User: My target is a DUF309 domain-containing protein from Bacteroidota.

Its sequence: MKTLNDDSEFYEALQKQFPPAEWPLSLQALWYAANKNWKASHEIAQDLNTVIGSWIHAHLHRVEGDAYNAGYWYSRAKRPFAKNDFDEELHEILNYAIQVSY

My starting nanobody: ELQLVESGGGLVQAGGSLTVSCAASGFLLLFYDKGWSRQAPGKERELVAMIRSFGSTNYADTVEGRFTISRDNAKNTLYLQMNSLKPEDTAMYYCVASYTAETPTGTVNRYYWGQGTQVTVSG

The predicted pose of the binder on its target:
Amino acid sequence: MKTLNDDSEFYEALQKQFPPAEWPLSLQALWYAANKNWKASHEIAQDLNTVIGSWIHAHLHRVEGDAYNAGYWYSRAKRPFAKNDFDEELHEILNYAIQVSY
Amino acid sequence: ELQLVESGGGLVQAGGSLTVSCAASGFLLLFYDKGWSRQAPGKERELVAMIRSFGSTNYADTVEGRFTISRDNAKNTLYLQMNSLKPEDTAMYYCVASYTAETPTGTVNRYYWGQGTQVTVSG
């Protein structure tokens, strides 16, 4: 996994109409969340039984204001309930996803 | 801490040009819809130009063809190039970053604003 250039690849891909089909589903769900497509991101994340999937799922419920479900999914992701900006949290999830790909 | 800091405002003659800048810290402009709004004395705040986080750039009819919004993601900075300036362009120019998402429970809106930079067009 590249370092900063991998971040640039994700950001550049955000300009496309769809996420790269070859990306892991977790990155595709993250792509939809970053593009503010709540429904498409949720449809992918809800079926992911991974830390990244649970964290994206928690984020989406926090965005909609469903603190009960967000709390459940933060617990599943082994993360505290986030209090930062929504897009700041997405950046944190992206950085985590890059790290675990090594 | 989240900040938007504008700079580059000033006094300029009608017909002239000016570039204003907005540096963001504490978050990435890339993930936001970002743009410029202005408020002239005694008027309502008006959206001037916007870049969506992924997509088209939009301009108010009053500035289209004269103003150009751009960004430098590496510097986390937003720009507004203003050409062919008119006295009616005189206003405080505010940098804005926004998050808008439609969710099952409704539309979520968040806005972050800078302190503004004054642009005054004389003549």

What is the site like?

Expert: It is mostly helical, mixing hydrophobic target residues such as Y11, L14, W38 and F86 with acidic E64, D85 and D87. Numbering is sequential along each chain, not an antibody scheme. All structures and outcomes here are computed, not measured.

User: The first step is L28T+L30R+G106R. In CDR1, L28 touches target H91 and L30 target Y11; G106 in CDR3 has no steady partner. Should I worry about wrecking binding?

Expert: No, predicted binding improves, making this the current lead. T28 and R30 lack steady contacts, but R106 hydrogen-bonds to the backbone of target R62 and V63 and rests against E64. The pose shifts, moving binder F54 from target N35 into a largely hydrophobic patch. Either gain could help, though no mutation is isolated.

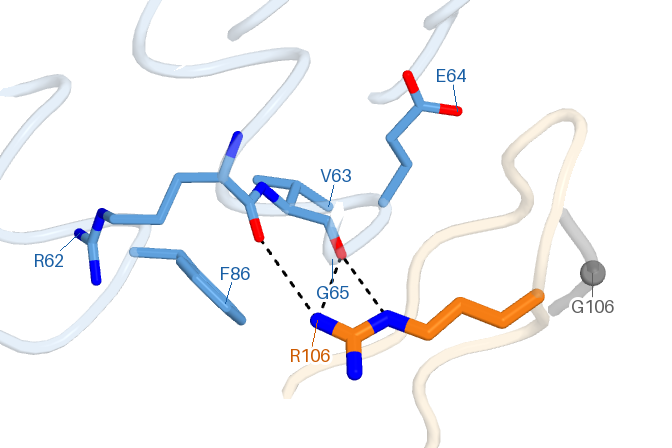
G106R near target R62, V63 and E64, with the old side chain gray, the new orange and target residues blue. Throughout, dashed lines are the polar contacts of just the one model drawn; some don't hold up in repeat predictions, and the text doesn't count them.

User: In CDR3, Y99 contacts target K36, F86 and D87, while E102 grazes target W38 and P104 leans on it. Would Y99W+E102Y+P104G outcompete the current lead?

Expert: No, it is predicted to lose badly. W99 adds target V63 and a hydrogen bond to D87, but Y102 only brushes the target and G104 lets go of W38. Trading rigid proline for glycine may loosen the loop.

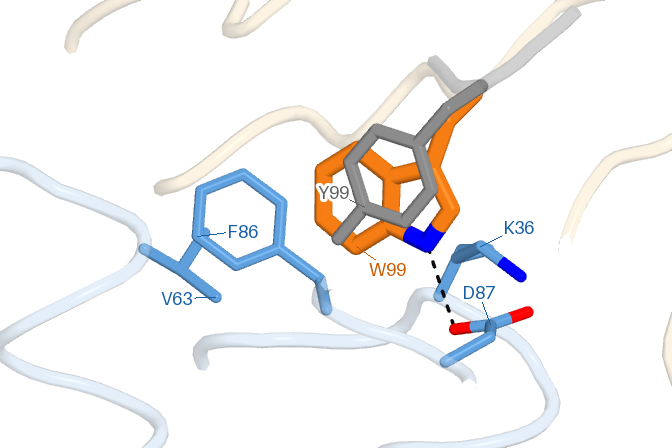
Y99W beside target K36, V63, F86 and D87.

User: F54 in CDR2 nestles among target F10, Y11, L14, A34, D87, L90 and H91. Binder Y99 meets target D87, and R106 meets E64. Does F54G+Y99D+R106H hold on more tightly?

Expert: Seemingly not; its modelled grip loosens sharply, with no reliable pose. Glycine probably empties the patch, and D99 may repel target D87.

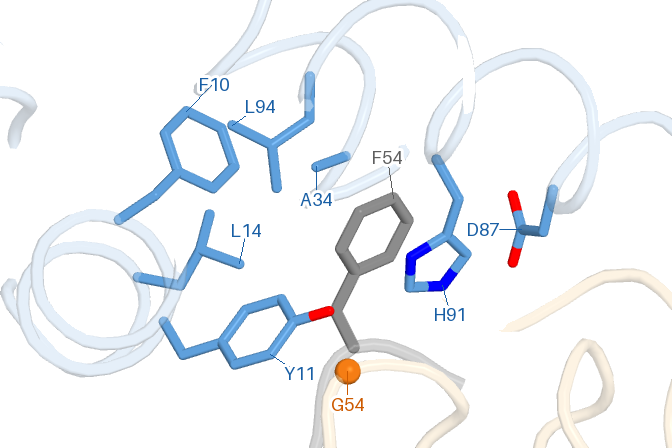
F54G overlaid on the earlier pose, near target F10, Y11 and L14.

User: In CDR1, F31 lies against target E88 and H91, and Y32 hydrogen-bonds to target D85. Binder T100 skims target K36. I'm worried F31R+Y32R+T100D might ruin binding. Should I be?

Expert: Yes, binding is predicted to worsen greatly, and no credible pose emerges. Despite the nearby acids, arginines may be poor substitutes for the rings.

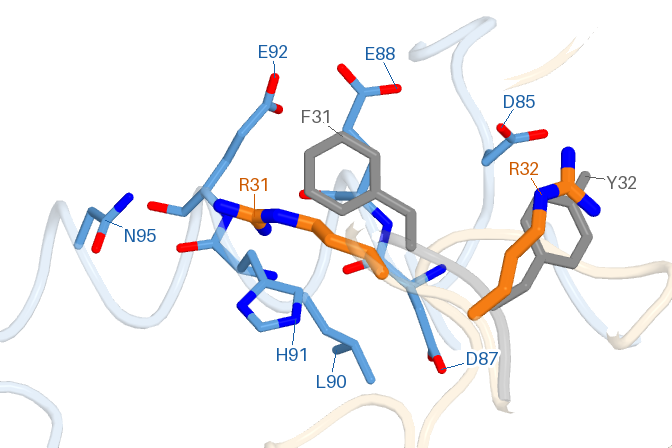
F31R+Y32R on the earlier pose, near target D85, E88 and H91.

User: Would F31I+F54G+Y99W beat the current lead? It changes the rings touching target E88, L14 and F86, respectively.

Expert: No, it is expected to lose. In a shifted pose, I31 meets target N35, G54 has no stable contact, and W99 hydrogen-bonds to target D87. That bond probably cannot repay the lost aromatic packing.

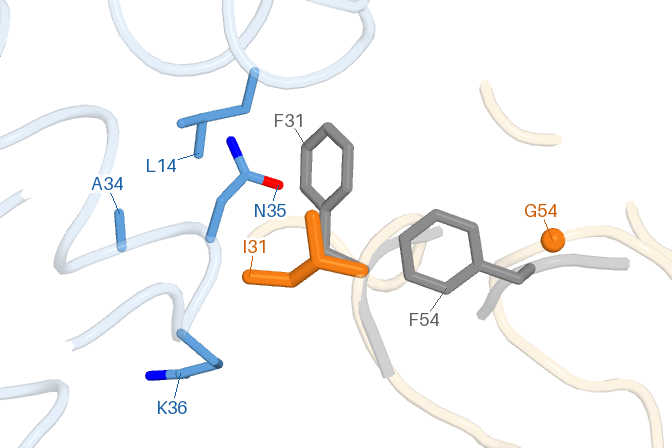
F31I+F54G near target L14, A34 and N35, with the old binder overlaid on the new pose.

User: Does F31Y+P104N+R106H grip more tightly? Currently F31 touches target E88 and H91, P104 touches target W38, and R106 bonds to the target's backbone.

Expert: Seemingly not; its predicted grip stays similar, so the current lead stands. Y31 adds target D87, N104 keeps target W38 and adds K39, and H106 bonds to the backbone of target E64 instead. Each replacement appears to preserve its predecessor's role.

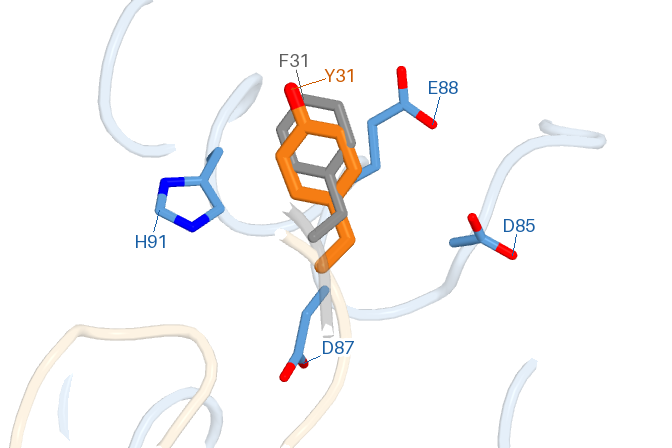
F31Y beside target D87, E88 and H91.

User: Binder F54 fills the hydrophobic patch, Y99 rests on target F86, and Y111 has no steady partner. Is F54G+Y99W+Y111V cause for concern?

Expert: Yes, computed binding falls steeply, without a dependable pose. Losing the F54 ring is the likeliest cause, though V111 might also disturb CDR3.

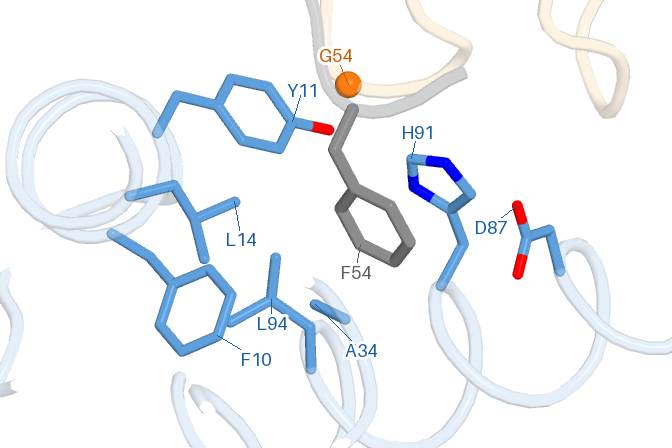
F54G on the earlier pose, facing target Y11, A34 and H91.

User: Would F54W+T100W+R106V outcompete the current lead? F54 occupies that patch, T100 grazes target K36, and R106 bonds to target R62 and V63.

Expert: No, it is predicted to trail far behind, and its placement is uncertain. Tryptophan may be too bulky at either position, and valine's side chain cannot hydrogen-bond.

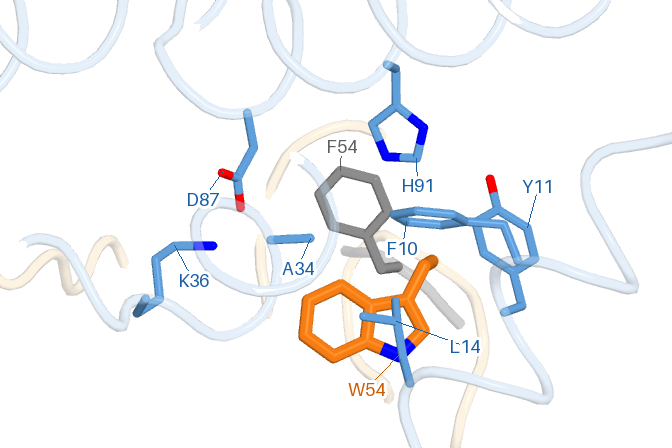
F54W on the earlier pose, near target Y11, L14 and K36.

User: F31, Y32 and R106 contact target H91, D85 and E64, respectively. Does F31R+Y32K+R106I hold more firmly?

Expert: Apparently not; its modelled hold weakens. The pose shifts, with R31 against target Y11 and L14, K32 forming salt bridges to target D85 and D87, and I106 touching target E64. Those bridges may not offset losing two rings and the R106 hydrogen bonds.

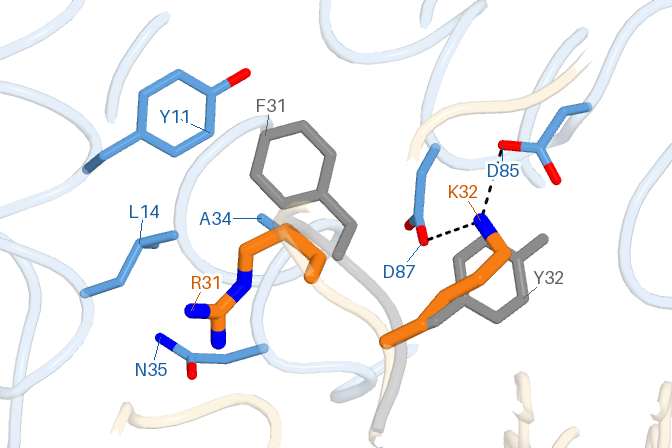
F31R+Y32K near target Y11, D85 and D87, with the old binder overlaid on the new pose.

User: Should I worry about F54W+Y99I+P104H? The original residues lie against the target's hydrophobic patch, F86 and W38, respectively.

Expert: Yes, binding is expected to be much weaker. With no trustworthy pose, contacts cannot explain it, but crowding by W54 is again plausible.

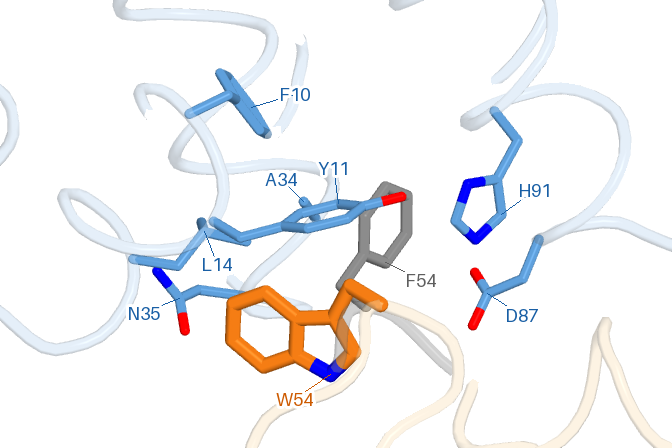
F54W on the earlier pose, near target L14, A34 and N35.

User: Binder F31 and F54 both touch target H91, and R110 leans on target F86. Would F31I+F54G+R110Y win against the current lead?

Expert: No, it loses heavily in the predictions and finds no convincing pose. Removing both phenylalanines probably strips away too much packing.

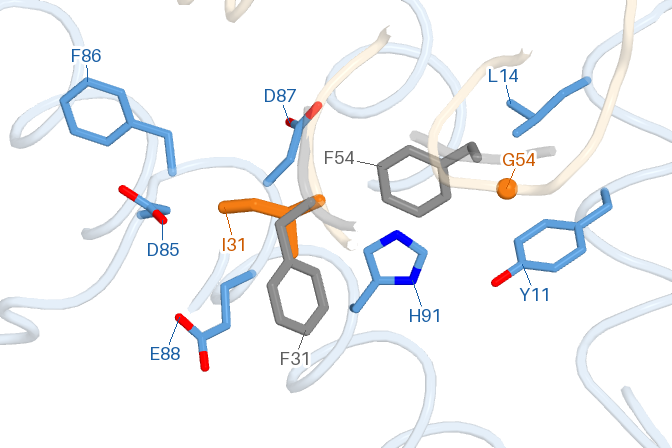
F31I+F54G on the earlier pose, near target Y11, E88 and H91.

User: Does F54Y+T105K+V108L cling more tightly? F54 sits in the patch, T105 hydrogen-bonds to target E64, and V108 brushes target V63 and F86.

Expert: Seemingly not; its computed grip is far looser. K105 gains a salt bridge to target D66, and L108 settles against target V63 and F86. But Y54 contacts only target L14 and Q15, suggesting that its hydroxyl suits the patch poorly.

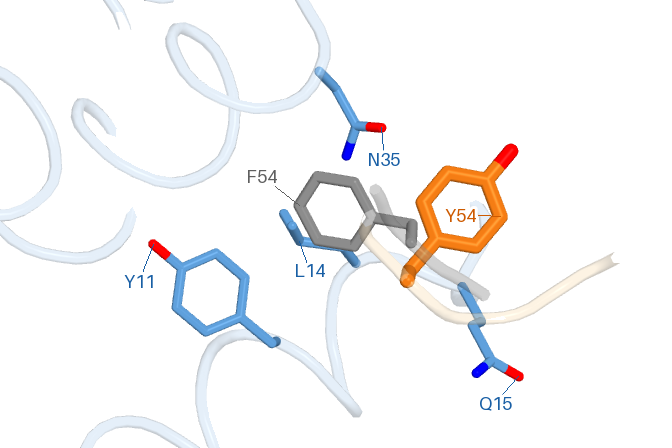
F54Y near target L14 and Q15, with the old binder overlaid on the new pose.

User: S56 in CDR2 lacks steady contacts, Y99 touches target K36, F86 and D87, and T105 bonds to target E64. Should I fear that S56G+Y99W+T105N spoils binding?

Expert: No, it is predicted to enhance it, and becomes the current lead. W99 adds target V63 and a hydrogen bond to D87, N105 bonds to and lies against target E64, and G56 grazes target Q15. Tryptophan's broader ring and NH donor plausibly help. Its companions may explain the earlier losses with W99, but it is never tested alone.

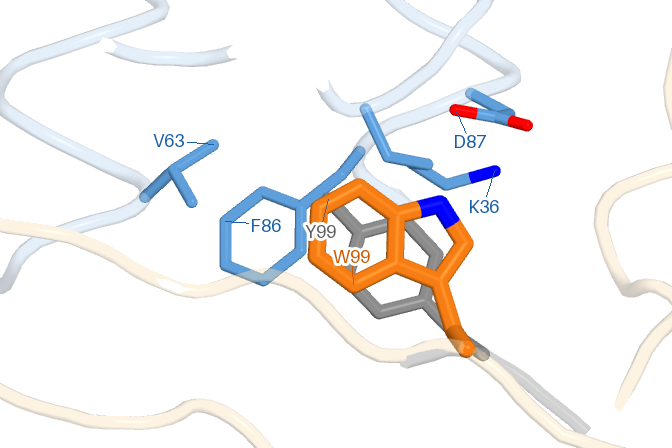
Y99W among target K36, V63, F86 and D87.

User: Now F31 touches target D87, E88 and H91, while binder R52 and N105 hydrogen-bond to target N35 and E64, respectively. Would F31I+R52T+N105T outcompete the current lead?

Expert: No, it is expected to lose by a wide margin. The pose shifts, I31 merely skims target L14 and A34, and T52 has no lasting contact. T105 bonds to the backbone of target E64, as in the previous lead, so the other two mutations seem likelier causes.

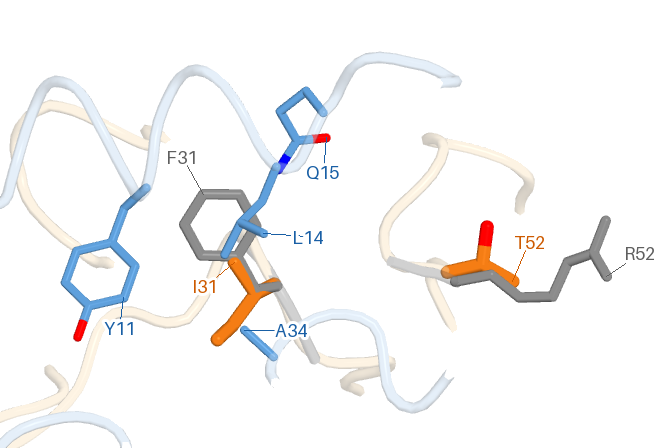
F31I+R52T near target L14 and A34, with the old binder overlaid on the new pose.

User: Does F31Y+Y32N+R52V hold on better? F31 rests on target H91, Y32 bonds to target D85, and R52 to target N35.

Expert: Apparently not; predicted binding drops sharply, leaving no reliable pose. Y31 is tolerated in an earlier step, which points tentatively to losing Y32 or R52.

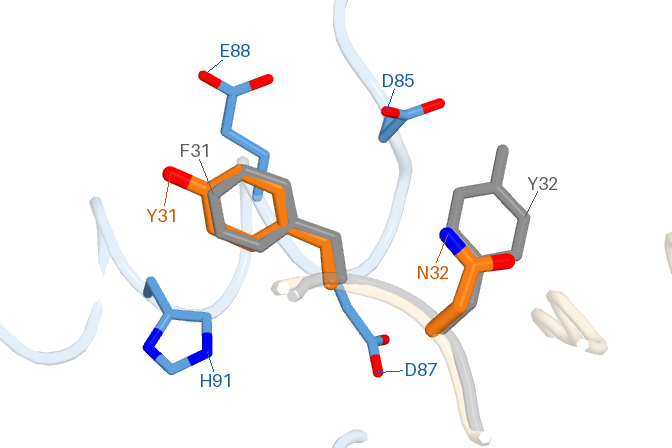
F31Y+Y32N on the earlier pose, near target D85, E88 and H91.

User: F31L+F54G+N105S changes residues touching target E88, the hydrophobic patch and E64. Should that worry me?

Expert: Yes, modelled binding is far worse. In a shifted pose, L31 meets target Y11, K36 and D87, and S105 retains target E64. G54 holds nothing steadily, so the missing ring again seems costly.

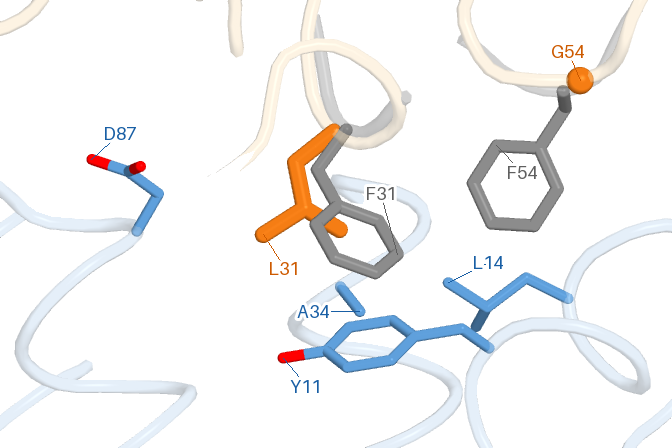
F31L+F54G near target Y11, L14 and D87, with the old binder overlaid on the new pose.

User: Which design is best overall?

Expert: The one carrying L28T+L30R+S56G+Y99W+T105N+G106R. It is predicted to bind far better than the start, with moderate confidence in its interface.

Its sequence: ELQLVESGGGLVQAGGSLTVSCAASGFTLRFYDKGWSRQAPGKERELVAMIRSFGGTNYADTVEGRFTISRDNAKNTLYLQMNSLKPEDTAMYYCVASWTAETPNRTVNRYYWGQGTQVTVSG

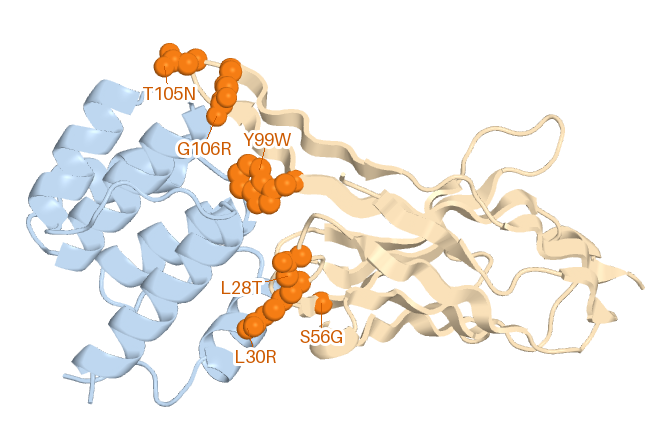
The final complex, with the target pale blue, the binder pale orange and side chains differing from the start as orange spheres.

User: What does this target want from a binder?

Expert: The predictions favor phenylalanine at binder position 54, against target F10, Y11, L14, A34 and L90. They also favor aromatics along the acidic stretch: phenylalanine or perhaps tyrosine at 31 beside target E88 and H91, Y32 bonding to target D85, and W99 spanning target V63, F86 and D87.

Around those rings, they favor hydrogen-bond donors: R52 for target N35, S53 for target D87, N105 for target E64, and R106 for the backbone of target R62 to E64. Binder position 104 seems to need a side chain against target W38.

They argue against glycine, tryptophan or tyrosine at 54, aliphatic residues at 31, and trading the CDR1 rings for positive charges just because the site is acidic. Since every step combines mutations, these individual preferences remain inferences.